The target is a DNA-binding MarR family transcriptional regulator from Actinomycetota: MKSEWESADDSPGFLLWRVTLAWQRAMRTALAPHDLTHVQFVLLMSTWWLVEHDGPPTQQAVADHAGTDPMMTSQVLRKLADRDLLVRRADPADARARRLDLTAAGRDLLTGALADVERADREYFAAAGEDVAALVRGLRKLA

The starting binder is an antibody Fv: VH: QVQLVQSGAEVKKPGASVKVSCKAFGYTFTDYNIHWVRQAPGQGLEWVGWIRPDSGYKPYAQKFQGRVTMTRDTSISTAYMELSRLRSDDTAVYYCARFDVFRSIFDIWGQGTMVTVSS VL: DIQMTQSPSSVSASVGDRVTIACRASESIRNYLNWYQQRPGKAPQLLIYAADTLESGVPSRFSGSGSGTDFTLTINSLQPEDFATYYCQQDYGLPLTFGGGTKLEIK

Computed backbone of the complex, before any changes:
Amino acid sequence: MKSEWESADDSPGFLLWRVTLAWQRAMRTALAPHDLTHVQFVLLMSTWWLVEHDGPPTQQAVADHAGTDPMMTSQVLRKLADRDLLVRRADPADARARRLDLTAAGRDLLTGALADVERADREYFAAAGEDVAALVRGLRKLA
Amino acid sequence: QVQLVQSGAEVKKPGASVKVSCKAFGYTFTDYNIHWVRQAPGQGLEWVGWIRPDSGYKPYAQKFQGRVTMTRDTSISTAYMELSRLRSDDTAVYYCARFDVFRSIFDIWGQGTMVTVSS
Amino acid sequence: DIQMTQSPSSVSASVGDRVTIACRASESIRNYLNWYQQRPGKAPQLLIYAADTLESGVPSRFSGSGSGTDFTLTINSLQPEDFATYYCQQDYGLPLTFGGGTKLEIK
Repeated sequence: MKSEWESADDSPGFLLWRVTLAWQRAMRTALAPHDLTHVQFVLLMSTWWLVEHDGPPTQQAVADHAGTDPMMTSQVLRKLADRDLLVRRADPADARARRLDLTAAGRDLLTGALADVERADREYFAAAGEDVAALVRGLRKLA
Repeated sequence: QVQLVQSGAEVKKPGASVKVSCKAFGYTFTDYNIHWVRQAPGQGLEWVGWIRPDSGYKPYAQKFQGRVTMTRDTSISTAYMELSRLRSDDTAVYYCARFDVFRSIFDIWGQGTMVTVSS
Repeated sequence: DIQMTQSPSSVSASVGDRVTIACRASESIRNYLNWYQQRPGKAPQLLIYAADTLESGVPSRFSGSGSGTDFTLTINSLQPEDFATYYCQQDYGLPLTFGGGTKLEIK
């Protein structure tokens, strides 16, 4: 069997897969002191962002923003609520609707976690040196 | 009737510890968080920390980390705050307060416990 | 920590006056701002939450306004029972913090 690539290191898809795995390990390490999984962090960030820009979101809006499966999103948000990091509140315009918001504890945890994640992200991509700008341009075209 | 009833006043020497109790009446104790807030004589209010009665989760303000311990006994609907290595500037009225996470408010307060630290 | 600054620290006013108390946060707290009243020798009591929502049973002469960093508590037509100290308190971030208080004295 022959590939069109001379080695795995020439395949963009193979490299992306390997970089993603290594980067995810770095994210898990950065989040461990906060007792957060990467998906928990992403859902807290998405909820915070939506509250700040659009107002308290529905659960579906969070799933859409984070790009996560709705069923998994529901389960993870429930675990975050069990930790008092977020809460569901009645919509002022419709008492039957529920909107998500972070608690003060959730925003405090997220602030610390974001600082650690951003530092880990900078450290991970430092190996690309001057090529980081080109990498970002390429990734932006694919996103 | 919903209320929080605290233990009586305490006089302590520097270096000692104090444990203040807060007994809940008229509601399901495990449904609400209990916070502790103190007020030095003639001064404003200072948040100390809280405890979740159902799980025992208990974050503290950084300033008290290492000196404060919050506990509860769900069988008697009672929360406790213990402050160790007391200093004269710990002299204050210590309040327990029920926190409604849903509205983000302190809706019921205890009567306060005066803790005096003097040599 | 989010610092809450109240002004004035005290005010003297007469029954029937309109009194305004200011509270400033060191960073944006959106509308996560509560107002408490504390009468001498008593525990604080909630007046207003979410910047502008009156707690049940609070007289309509009390009102709150503001968002972001700048907030006000207004008492229209001051009554003798309003003689107390007033505190703002933020619930945006930990630690939860209070303003320094405003003592309202009746002339």

The site combines helical residues, including Val51, Glu52, Ala104, Ala105, Arg107, Asp108 and Leu109, with strand residues Val87, Arg89 and Asp101 and loop residues Asp84 and Thr103. Every structure and outcome here is a model's prediction, and none is measured.

Numbering runs sequentially along each chain. Binder residues are marked heavy or light; unmarked residues are the target's. Each mutant is made from, and compared with, the best design so far, called the template.

## Mutant 1

Q: How does light Y32N + Y92W + L94K fare?

A: Predicted affinity is far lower. In the template, light Tyr32 hydrogen-bonds to Asp101, both tyrosines rest against Arg107, and light Leu94 covers Ala104, Ala105 and Asp108. The mutant cannot be placed reliably, and no single mutation can be blamed.

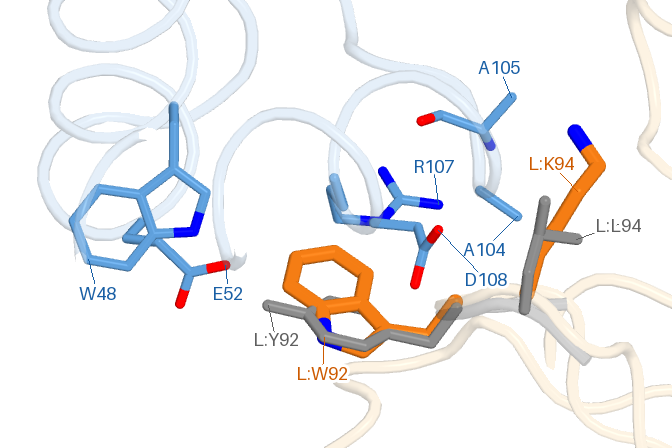
Light Y92W + L94K on the template's pose near Ala104, Arg107 and Asp108, with old side chains gray, new ones orange and target residues blue. These views use one predicted model apiece and draw its polar contacts as dashes; the text counts only contacts that most of the models share.

## Mutant 2

Q: What does light G93M do in CDR-L3?

A: It is predicted to be helpful and becomes the template. Glycine only grazes Ala104, whereas methionine lies against Arg107 and Asp108, probably burying more of the helix surface.

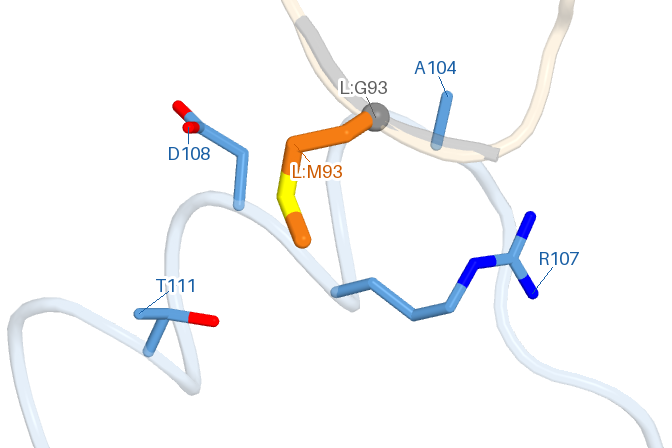
Light G93M beside Ala104, Arg107 and Asp108.

## Mutant 3

Q: And light Y92R?

A: Predicted affinity is about unchanged, so the template stays. Arginine keeps tyrosine's packing and backbone hydrogen bond with Arg107 and adds a salt bridge to Glu52. Repulsion from nearby Arg107 may cancel that gain.

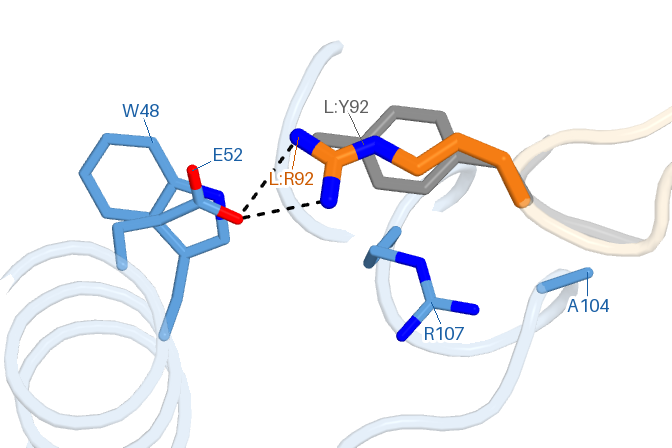
Light Y92R with Glu52 and Arg107.

## Mutant 4

Q: What follows from light R30Y + M93F + L94K?

A: The mutant scores far below the template. Light Arg30 had only brushed Val51 and Glu52, while light Met93 and Leu94 sat against the helix around Asp108. No dependable pose shows what their replacements do.

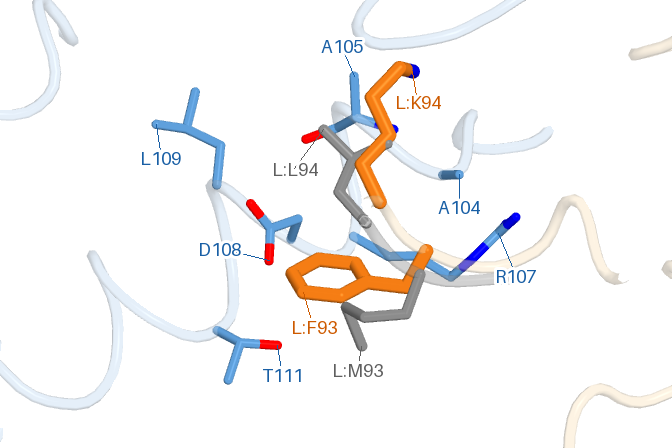
Light M93F + L94K on the template's pose near Ala105, Arg107 and Asp108.

## Mutant 5

Q: How does light L96G compare?

A: By the model, it is far less likely to bind, and its placement is uncertain. Leucine scarcely reaches Ala104, so contacts do not explain this. It may support CDR-L3, which flexible glycine could loosen.

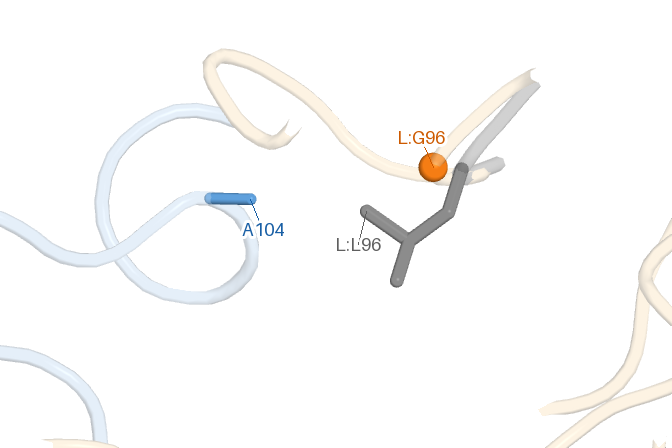
Light L96G near Ala104.

## Mutant 6

Q: What about heavy S104E in CDR-H3?

A: It scores about level with the template and is not kept. Serine skims Arg89; glutamate meets Thr103, hydrogen-bonds to the Ala104 backbone and pairs with Arg107. Heavy Val101 loses Val87, which, with the cost of burying charge, may offset these gains.

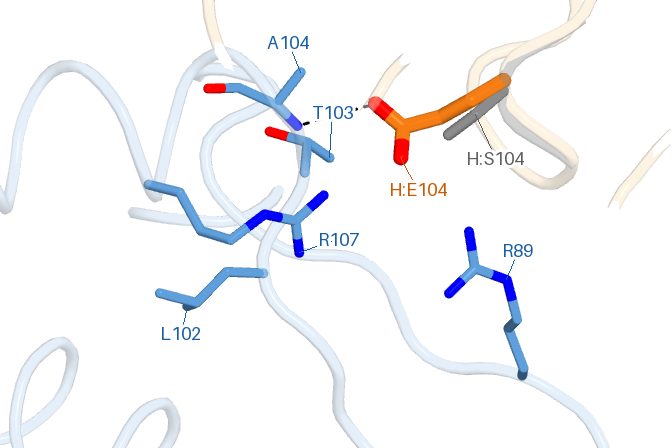
Heavy S104E among Thr103, Ala104 and Arg107.

## Mutant 7

Q: Where does light D91T + M93F + L94K land?

A: Far below the template, with no trustworthy pose. The original residues supply a backbone hydrogen bond to Arg107 and packing along its helix. All three mutants containing light L94K fare badly, suggesting that lysine suits the alanine patch poorly, though none isolates it.

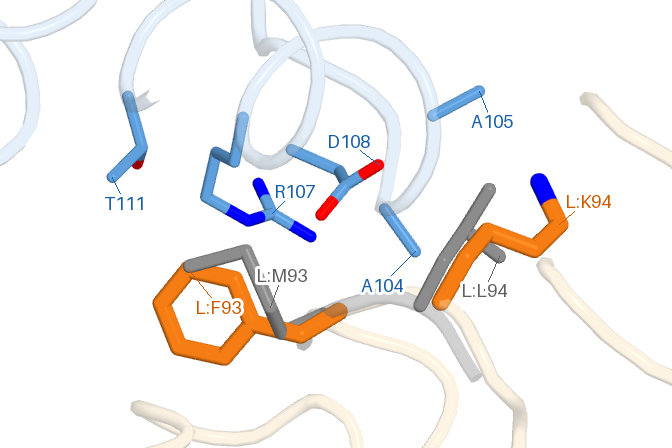
Light M93F + L94K on the template's pose beside Ala104, Ala105 and Asp108.

## Mutant 8

Q: What is the effect of heavy T30K?

A: It is predicted to be harmless but no help, and is left out. Neither threonine nor lysine makes a lasting target contact from this CDR-H1 position.

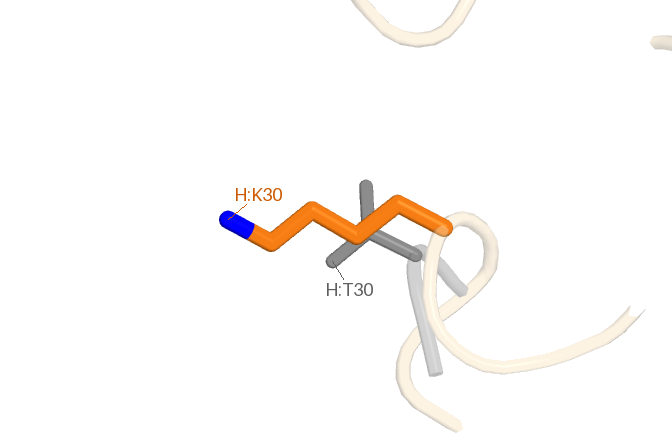
Heavy T30K, with no target residue close enough to draw.

## Mutant 9

Q: How about heavy F102K + light D91G + light M93R?

A: Predicted affinity is much lower, and the pose is unresolved. The template holds Val87 and Arg89 through heavy Phe102, and Arg107 through light Asp91 and Met93. New positive charges near those arginines may be repelled, but the three effects cannot be separated.

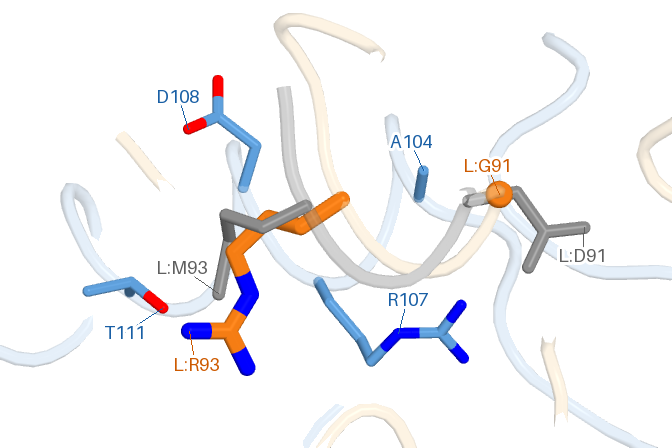
Light D91G + M93R on the template's pose near Ala104, Arg107 and Asp108.

## Mutant 10

Q: What does light D91G do alone?

A: It scores above the template and replaces it. Glycine gives up the backbone hydrogen bond to Arg107 and hardly touches the target. Elsewhere, light Arg30 gains a salt bridge to Asp101, heavy Arg52 meets Arg83, and heavy Val101 trades Val87 for Thr103. Removing aspartate may let the loops settle more favorably.

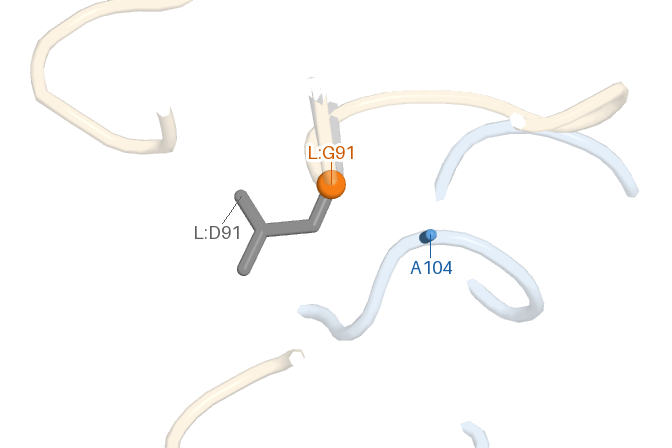
Light D91G next to Ala104.

## Mutant 11

Q: What comes of heavy N33H + Y57V + F102Q?

A: Predicted affinity is higher, and all three enter the template. Histidine preserves the hydrogen bond to Asp84, and glutamine preserves the Val87 packing and backbone bond to Arg89. Valine exchanges tyrosine's hydrogen bond to Asp108 for nonpolar contact with Ala105 and Leu109, a plausible contribution that is not tested alone.

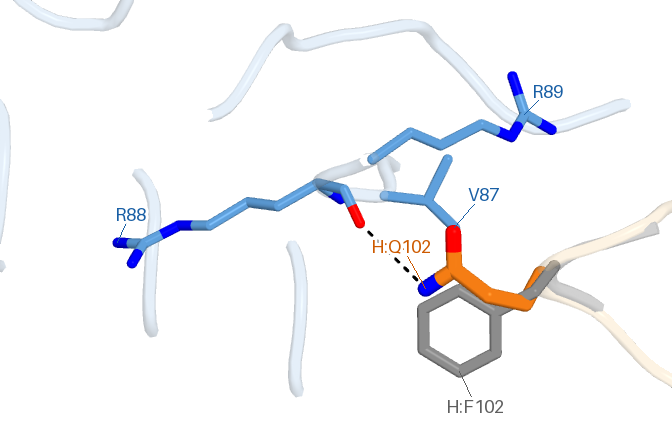
Heavy F102Q along Val87, Arg88 and Arg89.

## Mutant 12

Q: How does light Y32K fare in CDR-L1?

A: It is predicted to be very harmful. Tyrosine hydrogen-bonds to Arg89 and Asp101, whereas lysine pairs with Asp84 in a different pose. The tyrosine's bonds probably help orient the binder.

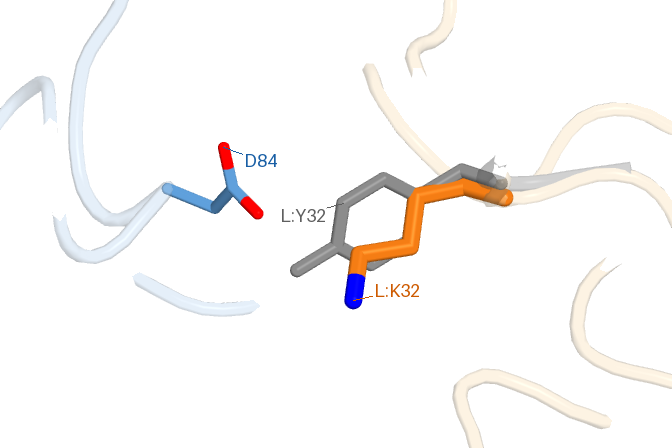
Light Y32K near Asp84, with the template laid onto the new pose.

## Mutant 13

Q: And heavy Q102P?

A: This mutant is less likely to bind, by the model. Proline retains the backbone hydrogen bond to Arg89 but loses Val87, perhaps because its compact ring lacks the reach.

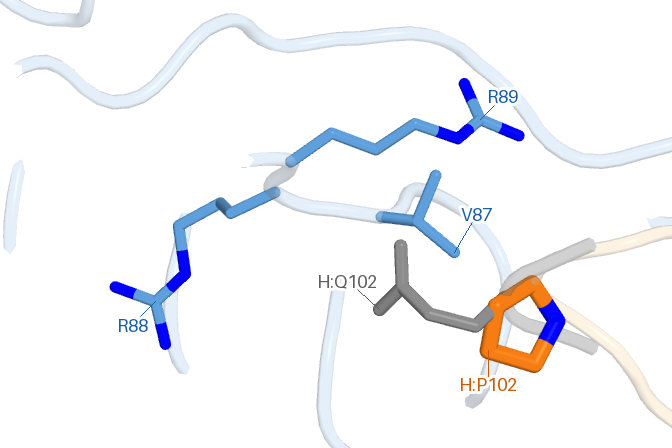
Heavy Q102P beside Val87 and Arg89.

## Mutant 14

Q: What happens with heavy S55E + light Y32W + light Y92W?

A: It scores far below the template. Heavy Ser55 grazes Leu109, and glutamate finds no stable partner. The tryptophans still touch Asp101 and Arg107, but the tyrosines' hydrogen bonds to Arg89, Asp101 and Glu52 disappear. Losing the hydroxyls may matter, though each mutation's share is unknown.

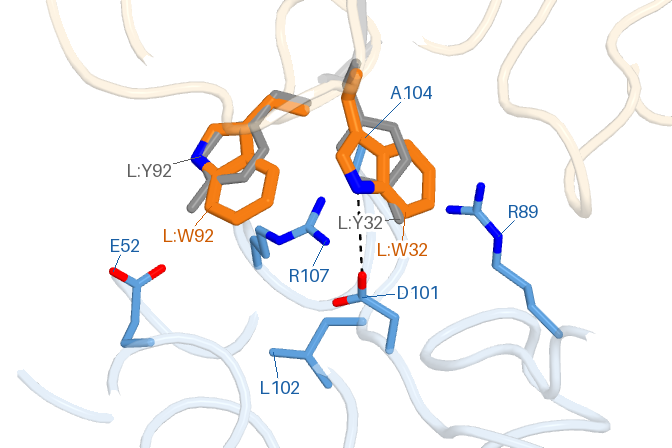
Light Y32W + Y92W among Glu52, Arg89, Asp101 and Arg107.

## Mutant 15

Q: What does light R30K do?

A: Predicted affinity is far lower. Arginine lies against Val51 and pairs with Asp101; lysine instead bonds to the Val51 backbone and pairs with Glu52. Light Tyr32 also switches a hydrogen bond from Arg89 to Arg107. Arginine's reach and shape seem to matter beyond its charge.

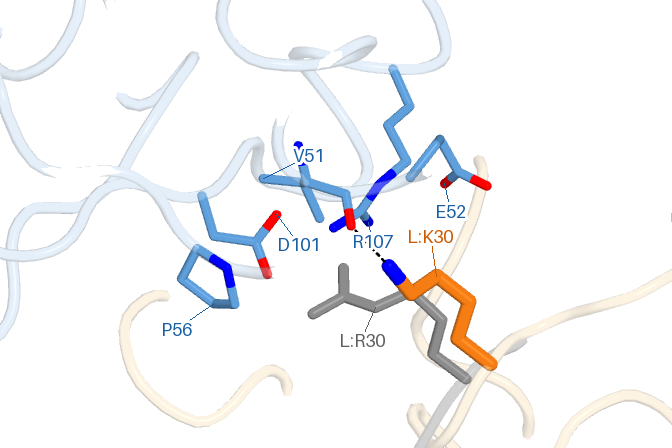
Light R30K with Val51, Glu52 and Asp101.

## Mutant 16

Q: How does heavy Q102I + light G91S + light M93R compare?

A: The combination is predicted to be harmful. All three positions keep their contacts, while heavy Trp50 loses Ala105. Arginine beside Arg107 may be unfavorable, but the contacts leave the cause open.

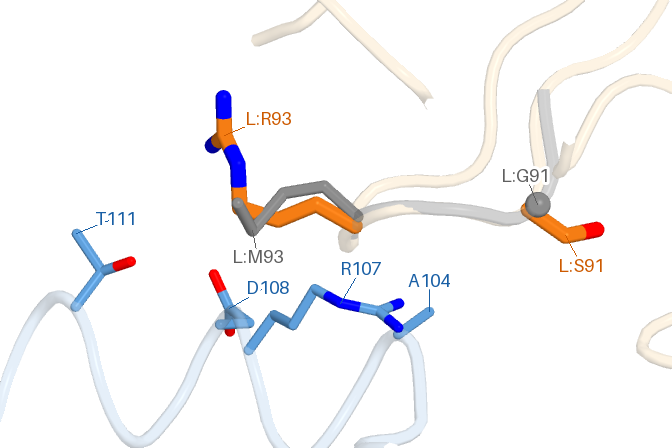
Light G91S + M93R near Ala104, Arg107 and Asp108.

## What the target wants

The best design is mutant 11, with predicted affinity far higher than the start's. It carries light D91G + G93M and heavy N33H + Y57V + F102Q: VH: QVQLVQSGAEVKKPGASVKVSCKAFGYTFTDYHIHWVRQAPGQGLEWVGWIRPDSGVKPYAQKFQGRVTMTRDTSISTAYMELSRLRSDDTAVYYCARFDVQRSIFDIWGQGTMVTVSS VL: DIQMTQSPSSVSASVGDRVTIACRASESIRNYLNWYQQRPGKAPQLLIYAADTLESGVPSRFSGSGSGTDFTLTINSLQPEDFATYYCQQGYMLPLTFGGGTKLEIK

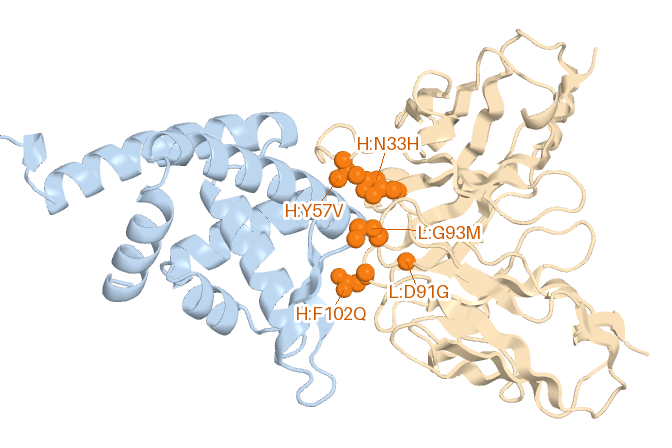
The final complex, with the target pale blue, the binder pale orange and side chains that differ from the start as orange spheres.

The predictions favor nonpolar side chains along the helix from Ala104 to Leu109, supplied by light Met93 and Leu94 and heavy Trp50 and Val57. The charged residues call for specific polar partners: light Arg30 for Asp101, light Tyr32 for Arg89 and Asp101, light Tyr92 for Glu52, and heavy His33 for Asp84. Heavy position 102 appears to need enough side chain to reach Val87 while its backbone holds Arg89. Light Gly91 and Leu96 are preferred despite little direct contact.

The predictions disfavor lysine at light 30 or 32, glycine at light 96 and proline at heavy 102. Lysine at light 94, arginine at light 93 and tryptophan at light 32 or 92 are suspect only from combinations. An added salt bridge does not by itself ensure higher predicted affinity at this site.